Researcher: This site sets a mixed chemical problem. The target's helix offers greasy side chains (L40, V43, L44, W46, V47), and its neighbouring strand, R33 to A38, has backbone free to pair. Around them sit charges: K3, K54 and R115 positive, D41 negative. A binder has to cover the grease without wasting the polar groups. The target is a 6-pyruvoyl tetrahydropterin synthase family protein from an unclassified Thiomonas.

Target sequence: MWKEFSLDSAVRVRRAPQGSAQARLHGQTFRLRLGLSAPLDRVLGWVVDFGDVKTLFRPLFERLDHQPLYEIDGLDDTDTPTLAHWILRACQPQLAAIDAVRLLEADGCGVVAGRAF

The binder is a 69-residue minibinder.

Starting binder: SSYFPILIYVEEDELYSTAQRALDFFEEHGIEVVSYEESEDGTEITIEIVKYADGEEDYFNIILRVKNN

Structure prediction before any mutation:
């Protein structure tokens, strides 16, 4: 089982067919999982103090959860692959050890950005 | 509960010694090891640990993988 965050956000996919539900503003729930890779000594440090990962991710989560994602730079189309890659790129300047994002929709279908896991 | 899948790349001849270093560290710090699994081909060891923090159980899946390609 992976660290899973639940996002409930407002999305819009401009590339979807005109008149489709996806092209209009709507709410969507995502399940977000992060994958990390790092040297042993760094991992052991995180095990002693979990604050680094949670502290770094919490502000990003707050920018996304219950927010109109289409207003964020780079998310004009808020489809699931675009969002997954955006999250990965947003995390890495803060914690380079994050090398994968898995983003699942309510039906269990989803996308992995970065390292497969 | 939460899971943190954390990947550690190791040299082939350091797989078991690295796993032992991790296990020694967890014992020294009173960290509970939930499981220890070796892959059938001997290239991967997964150590699952749990830590209780902030009213949550946080699980770490520490995956030691031999470097390849």
């Amino acid at each position: 089982m992976w660290k899973e965050f639940s996002l409930d956000s407002a999305v819009r996919v401009r590339r979807a067919p005109q008149g489709s539900a996806q092209a209009r503003l709507h709410g969507q729930t995502f399940r977000l999982r992060l994958g990390l890779s790092a040297p042993l000594d760094r991992v052991l440090g995180w095990v002693v103090d979990f604050g680094d990962v949670k502290t770094l991710f919490r502000p990003l989560f707050e920018r996304l959860d219950h927010q109109p994602l289409y207003e964020i730079d780079g998310l004009d189309d808020t489809d699931t692959p675009t969002l997954a890659h955006w999250i990965l790129r947003a995390c890495q300047p803060q914690l380079a050890a994050i090398d994968a994002v898995r983003l699942l929709e309510a039906d269990g279908c989803g996308v992995v950005a970065g390292r497969a896991f | 509960s939460s899971y943190f899948p954390i990947l550690i790349y190791v040299e082939e001849d350091e797989l078991y010694s690295t796993a032992q270093r991790a296990l020694d560290f967890f014992e020294e710090h009173g960290i509970e090891v939930v499981s220890y699994e070796e892959s059938e081909d001997g290239t991967e060891i997964t150590i699952e640990i749990v830590k209780y923090a902030d009213g949550e159980e946080d699980y770490f899946n520490i995956i030691l993988r031999v470097k390849n390609n």

Modeller: Everything here, structures and outcomes alike, is computed; nothing has been measured. In the starting model, the binder's first strand pairs with the target strand, while its first helix and the rest of its sheet cover the target helix.

Researcher: Start with F4→Y/I6→R, both on the binder's first strand.

Modeller: F4 touches the target's V53, and I6 packs against V43 and W46. The mutant ranks worse, so the start remains the baseline. Neither new side chain is placed reliably, so there are no contacts to read. Arginine probably brings an unwelcome charge to greasy V43 and W46, but the two changes aren't separated.

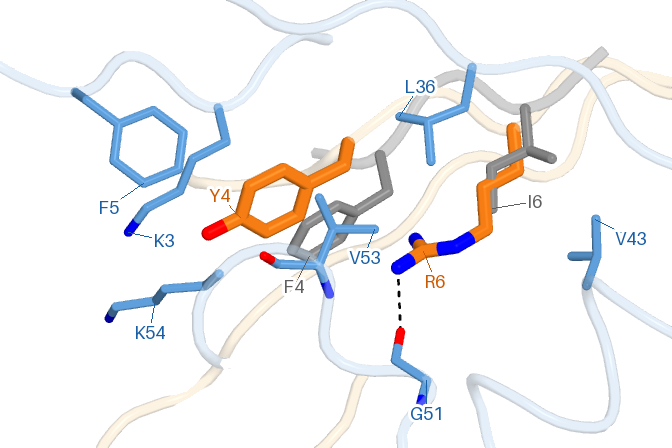
Close-up of F4→Y/I6→R, with the old side chains gray, the new ones orange and target residues including V43 and V53 blue. In every panel, a dashed line is a polar contact in that particular model; a bond that most other predictions lack is treated as absent in the text.

Researcher: What about I8→V, further along that strand?

Modeller: I8 packs on the target's L40 and V43. The valine mutant scores above the start and becomes the baseline. V8 keeps L40 but loses firm contact with V43, so the contacts don't explain the gain.

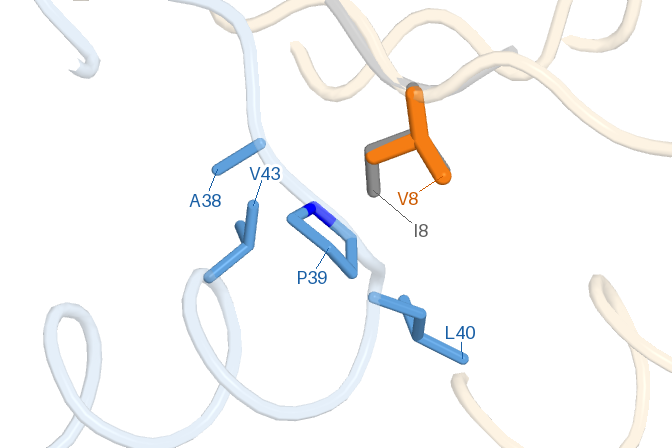
Close-up of I8→V beside the target's L40 and V43.

Researcher: Now the first helix: A22→Y/F25→L.

Modeller: A22 sits on the target's L40, and F25 covers L44 and V48. This mutant is predicted to destabilize the complex strongly, and the baseline stands. Neither new side chain has a dependable position. Leucine offers less surface than phenylalanine, which may contribute, but tyrosine at 22 could equally be at fault.

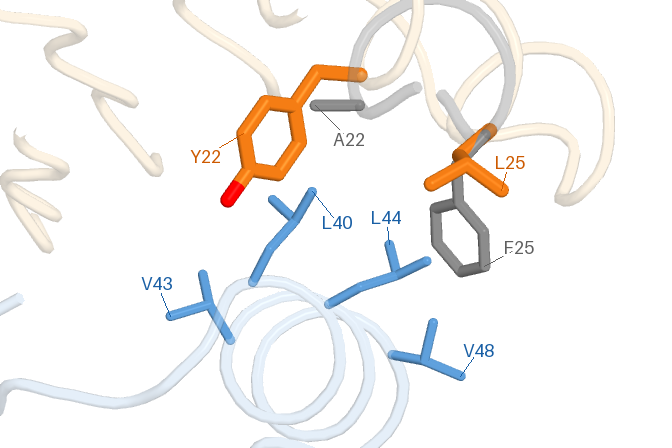
Close-up of A22→Y/F25→L near the target's L40, L44 and V48.

Researcher: Back to the strand, with I6→L alone.

Modeller: I6 still packs on V43 and W46. The mutant scores level with the baseline, which is kept. L6 holds both contacts and adds the target's L36; V8 regains V43, while I31 lets go of V47. Two greasy side chains of equal size plausibly do the same job here.

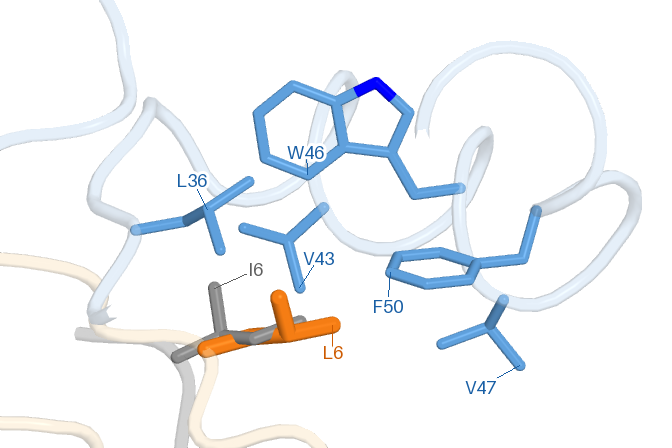
Close-up of I6→L against the target's L36, V43 and W46.

Researcher: Next is P5→N/N61→D. One is on the pairing strand, the other on strand 4.

Modeller: P5 packs on the target's W2; N61 has no steady contact. The double mutant is superior by the score and becomes the baseline. N5 now pairs backbone to backbone with L34 and L36, bonds to R115 through both its backbone and its side chain, and rests on F117. Y3 moves from M1 to R33. Proline is poor at backbone hydrogen bonding, so asparagine is the likelier source of the gain, though D61, still without a contact, isn't tested alone.

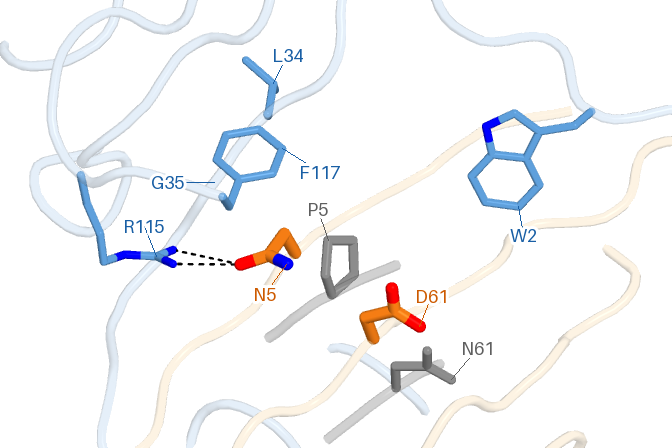
Close-up of P5→N/N61→D, with the target's W2, L34, R115 and F117.

Researcher: Then L7→F/F25→Y, a larger ring on the strand and a hydroxyl on the helix.

Modeller: L7 pairs through its backbone with L36 and A38, makes another backbone bond to S37, and packs on S37 and R115. F25 covers L44 and V48. The mutant ranks worse and is dropped. F7 keeps the strand pairing but trades S37 for F117, and Y25 keeps both its contacts. Meanwhile N5 loses its hydrogen bonds to R115. The bulkier ring may be disturbing that neighbour, although Y25 shares the blame in principle.

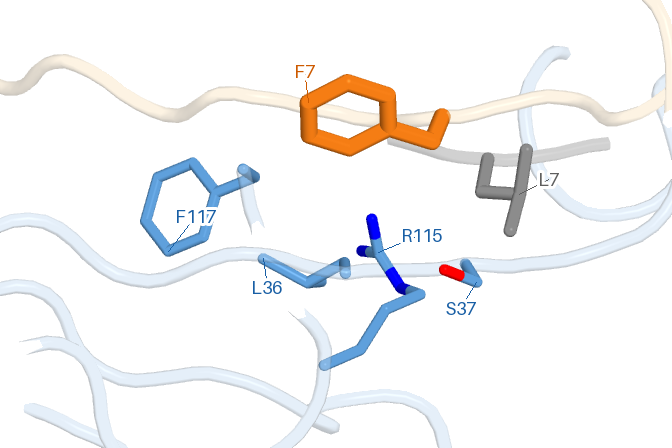
Close-up of L7→F near the target's S37, R115 and F117.

Researcher: Try a triple: S2→N/Y9→P/A22→M.

Modeller: All three have only light contacts: S2 with K3, E4, F5 and K54, Y9 with S37, and A22 with L40. The triple mutant is predicted to stabilize the complex and becomes the baseline. M22 now packs properly on L40, whereas N2 and P9 still touch the target lightly. V8 gains V43, F26 gains V47, and F60 loses V47. Methionine's longer greasy chain is a reasonable explanation, but no single change can claim the credit.

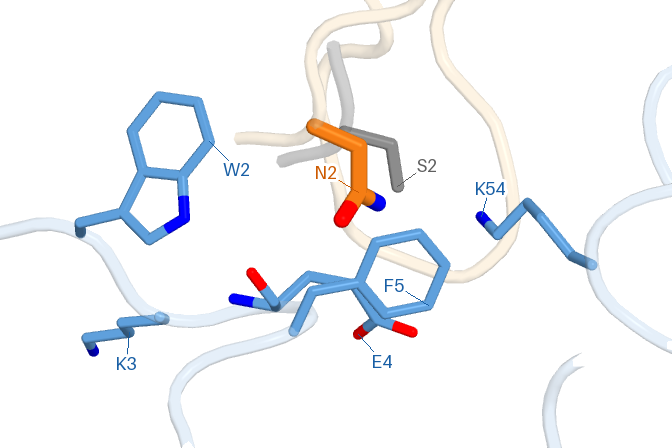
Close-up of S2→N near the target's K3, E4, F5 and K54.

Researcher: And L7→T by itself?

Modeller: L7 pairs with L36 and A38 and packs on S37 and R115. Threonine is expected to reduce affinity sharply, so the baseline holds. T7 keeps the pairing and S37 but loses R115, and N5 loses its hydrogen bonds to R115 as well. Threonine is smaller and more polar, so it probably covers this spot less well.

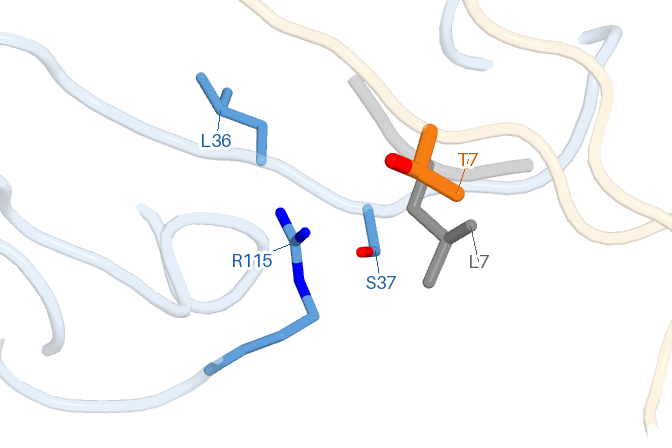
Close-up of L7→T by the target's L36, S37 and R115.

Researcher: I6→L returns, now with F26→I on the helix.

Modeller: I6 packs on L36, V43 and W46, and F26 on L44 and V47. The pair scores above the baseline and replaces it. L6 touches the same three residues, while I26 only grazes V47. Around them, M22 shifts from L40 to L44, F25 gains V47, I62 releases V43, and N5 keeps only its side-chain bond to R115. The contacts don't account for the gain. I6→L was neutral alone in an earlier baseline, but that doesn't prove F26→I is responsible.

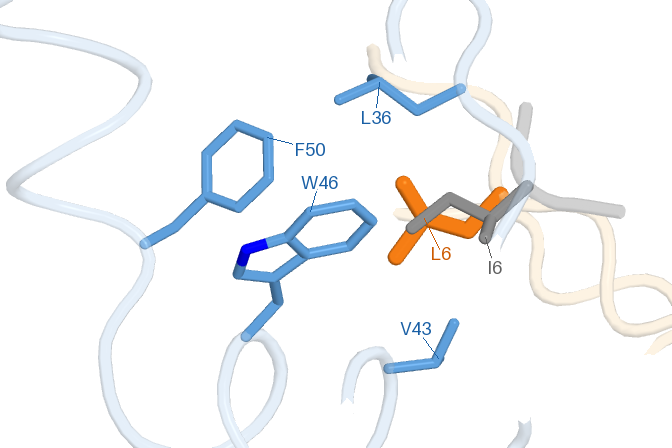
Close-up of I6→L with the target's L36, V43, W46 and F50.

Researcher: Consider V8→A/M22→H/D58→E.

Modeller: V8 packs on L40 and V43, M22 on L44, and D58 forms a salt bridge with the target's K54. The mutant ranks far worse and isn't kept. A8 still reaches both its partners, H22 touches L40 and L44, and E58 keeps the salt bridge. Elsewhere, R21 loses its salt bridge to the target's D41, and F25 loses V47. Alanine simply has less greasy surface to offer, which may matter, but the three changes can't be untangled.

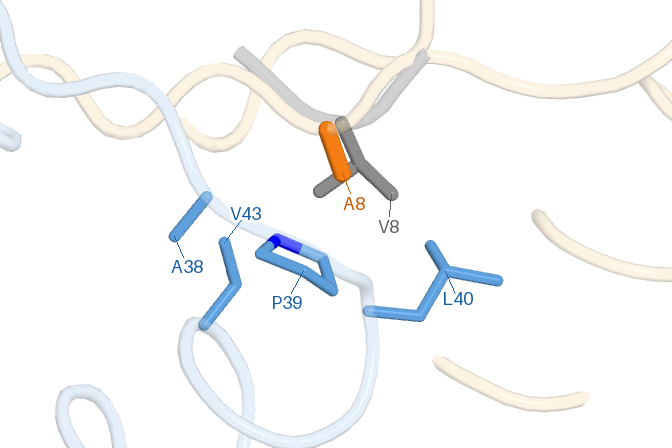
Close-up of V8→A beside the target's L40 and V43.

Researcher: How about two hydroxyls, F4→Y/F25→Y?

Modeller: F4 now packs on F5, L34, F50 and K54 of the target; F25 covers L44, V47 and V48. The mutant comes out even with the baseline, which stays. Y4 gives up K54 and Y25 gives up V47, with the other contacts intact. Both positions remain aromatic, which probably preserves most of the packing.

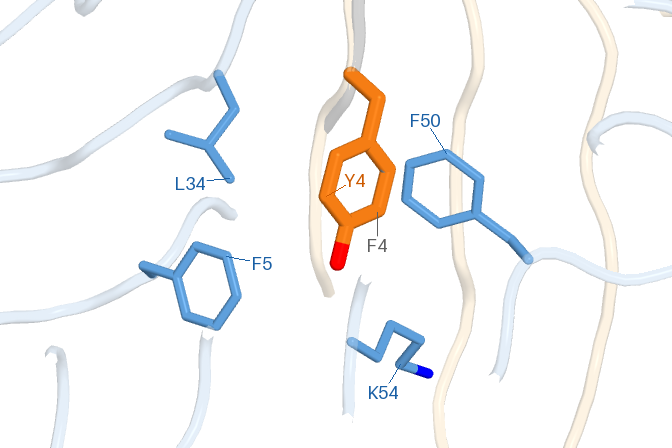
Close-up of F4→Y among the target's F5, L34, F50 and K54.

Researcher: L6→V/R65→I, then.

Modeller: L6 packs on L36, V43 and W46; R65 only brushes R115. The mutant is inferior by the score, leaving the baseline in place. V6 holds V43 alone, and I65 has no steady contact. Valine's shorter side chain likely covers too little, though R65→I may add to the loss.

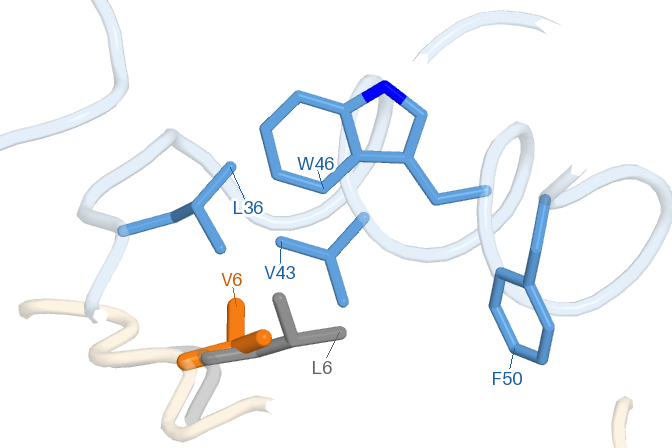
Close-up of L6→V facing the target's L36, V43 and W46.

Researcher: N5→Q lengthens one side chain and keeps its amide.

Modeller: N5 pairs with L34 and L36, bonds to R115 and packs on F117. The glutamine mutant scores below the baseline and is set aside. Yet Q5 keeps every one of those contacts, and L6 even gains F50. The contact picture gives no reason for the drop.

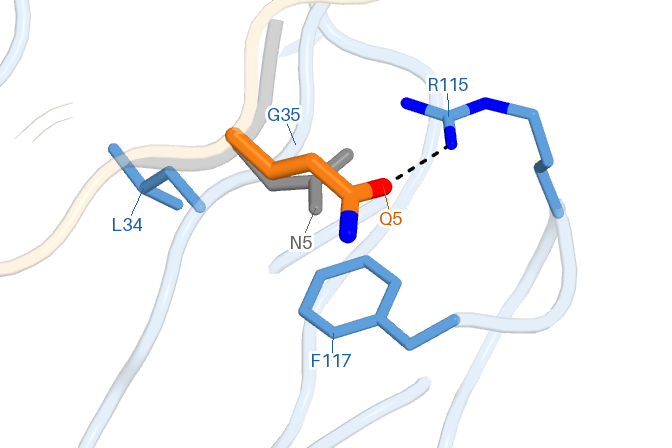
Close-up of N5→Q near the target's L34, R115 and F117.

Researcher: On the helix, R21→Y/M22→A.

Modeller: R21 packs on L40 and forms a salt bridge with D41; M22 packs on L44. The prediction barely moves, and the baseline is retained. Y21 covers L40 and L44 without the salt bridge, while A22 touches both lightly. Tyrosine's ring may make up for the lost charge pairing and the smaller neighbour.

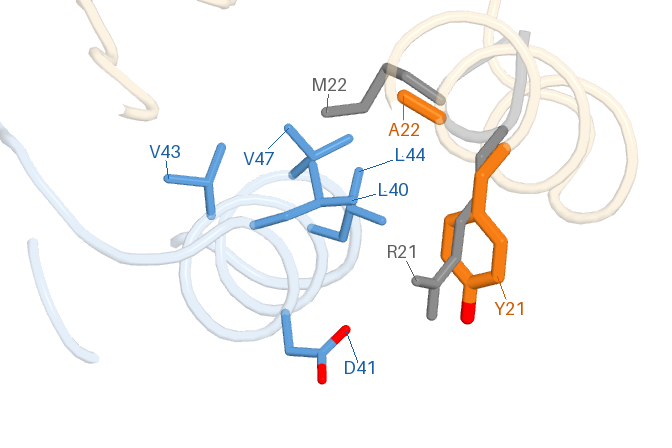
Close-up of R21→Y/M22→A over the target's L40, D41 and L44.

Researcher: Next, L6→G/R21→K.

Modeller: L6 packs on L36, V43 and W46, and R21 has L40 and the D41 salt bridge. This mutant is predicted to destabilize the complex severely; the baseline survives. G6 barely reaches L36, and K21 keeps only a faint touch on L40. Glycine has no side chain to cover the grease, a likely large part of the loss, but K21 also gives up a salt bridge.

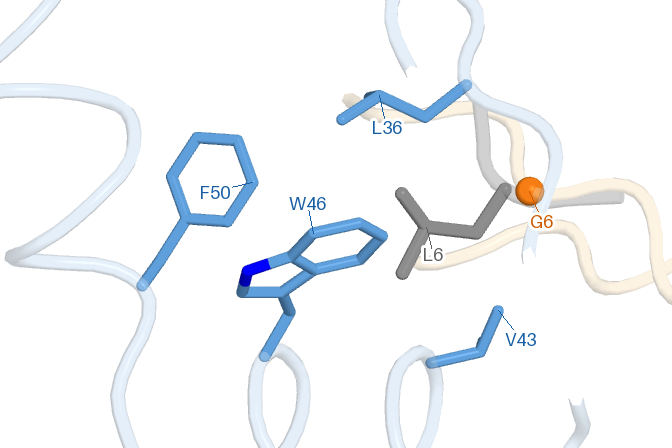
Close-up of L6→G at the target's L36, V43 and W46.

Researcher: L7→I/E57→Y keeps position 7 greasy.

Modeller: L7 pairs with L36 and A38 and packs on S37 and R115; E57 touches nothing steadily. The mutant ranks far worse and goes no further. I7 keeps the pairing and S37, adds G35 and loses R115. N5's hydrogen bond moves from R115 to R33, R21 loses D41, and Y57 finds no steady contact. Isoleucine is as greasy as leucine, so its different shape may be what matters, if position 57 isn't the cause.

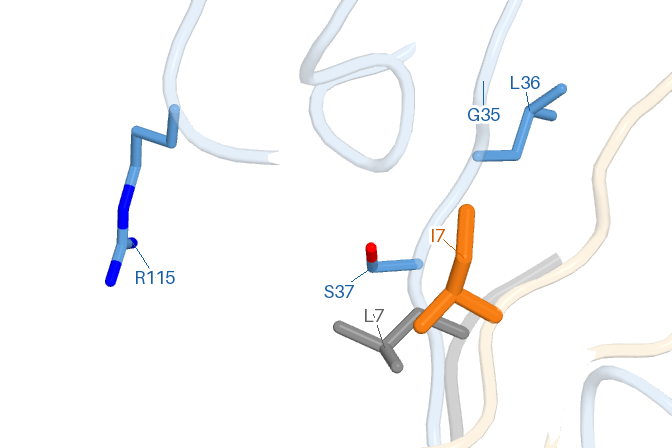
Close-up of L7→I by the target's G35, S37 and R115.

Researcher: And N5→H/L7→Y, two neighbours at once?

Modeller: N5 bonds to R115 and packs on F117, L7 packs on S37 and R115, and both pair with the target strand. The double mutant is expected to reduce affinity greatly, and the baseline stands. Both backbones still pair. H5 keeps F117 but bonds to R33 instead, and Y7 keeps only S37. Both side chains have let go of R115, a plausible shared cause.

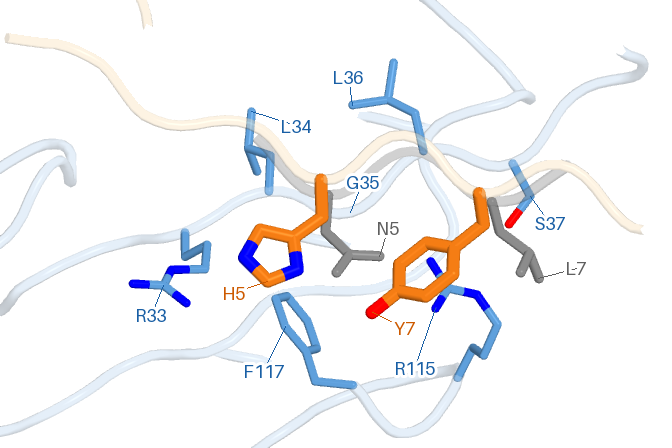
Close-up of N5→H/L7→Y around the target's R33, S37, R115 and F117.

Researcher: Finally, T18→R/I62→H.

Modeller: T18 packs on L40, and I62 lightly touches V43 and V47. The mutant scores far below the baseline, which is unchanged. R18 stays on L40 and H62 packs on V47, but F25 and I31 both lose V47. More polar side chains beside greasy residues are a likely cost, with no way to divide it between the two.

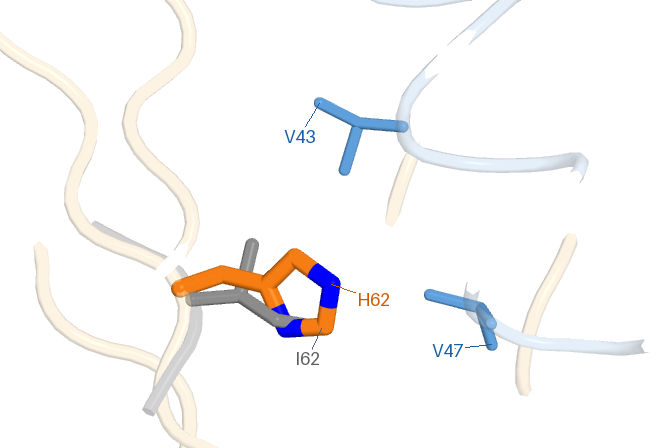
Close-up of I62→H beside the target's V43 and V47.

Researcher: So which design ends up on top?

Modeller: The one carrying S2→N, P5→N, I6→L, I8→V, Y9→P, A22→M, F26→I and N61→D. It ranks far better than the start, and its interface is modelled with confidence.

Best design: SNYFNLLVPVEEDELYSTAQRMLDFIEEHGIEVVSYEESEDGTEITIEIVKYADGEEDYFDIILRVKNN

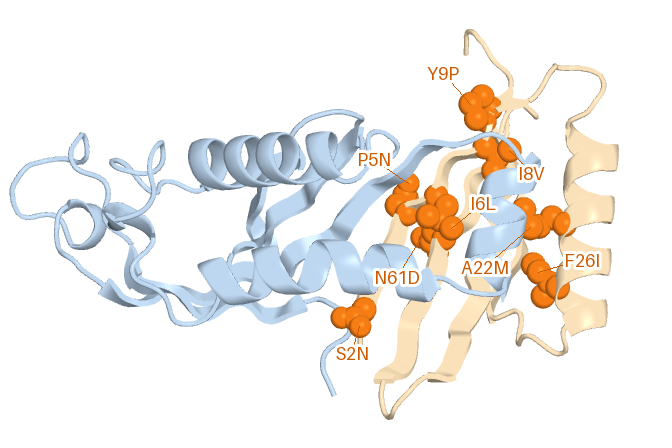
The whole final complex, with the target pale blue, the binder pale orange, and the side chains that differ from the start shown as orange spheres.

Researcher: What does this target want from a binder?

Modeller: The predictions favor a first strand that pairs with L34, L36 and A38 while its side chains do distinct jobs. Position 7 wants leucine: threonine alone costs a lot, and phenylalanine, isoleucine and tyrosine all lose in company. Position 6 wants a full-sized greasy chain against L36, V43 and W46. Leucine and isoleucine serve equally when swapped alone, while mutants with valine, glycine or arginine fall behind. Position 8 favors valine over isoleucine.

At position 5, asparagine suits R115 and F117. It arrives in a winning pair, and glutamine alone is worse despite matching contacts, so contacts aren't the whole story.

Position 4 tolerates either aromatic ring, judging by the neutral double mutant. On the helix, position 25 likewise looks best kept aromatic over L44 and V48. Position 22 is less settled: methionine comes in with a winning triple, but alanine is tolerated beside Y21. R21 can pair with D41, though tyrosine there also holds level. On strand 4, an acid at 58 answers K54.

What to avoid is trimming or charging the greasy core at position 6, replacing L7, and assuming that strand pairing alone will rescue a poor side chain.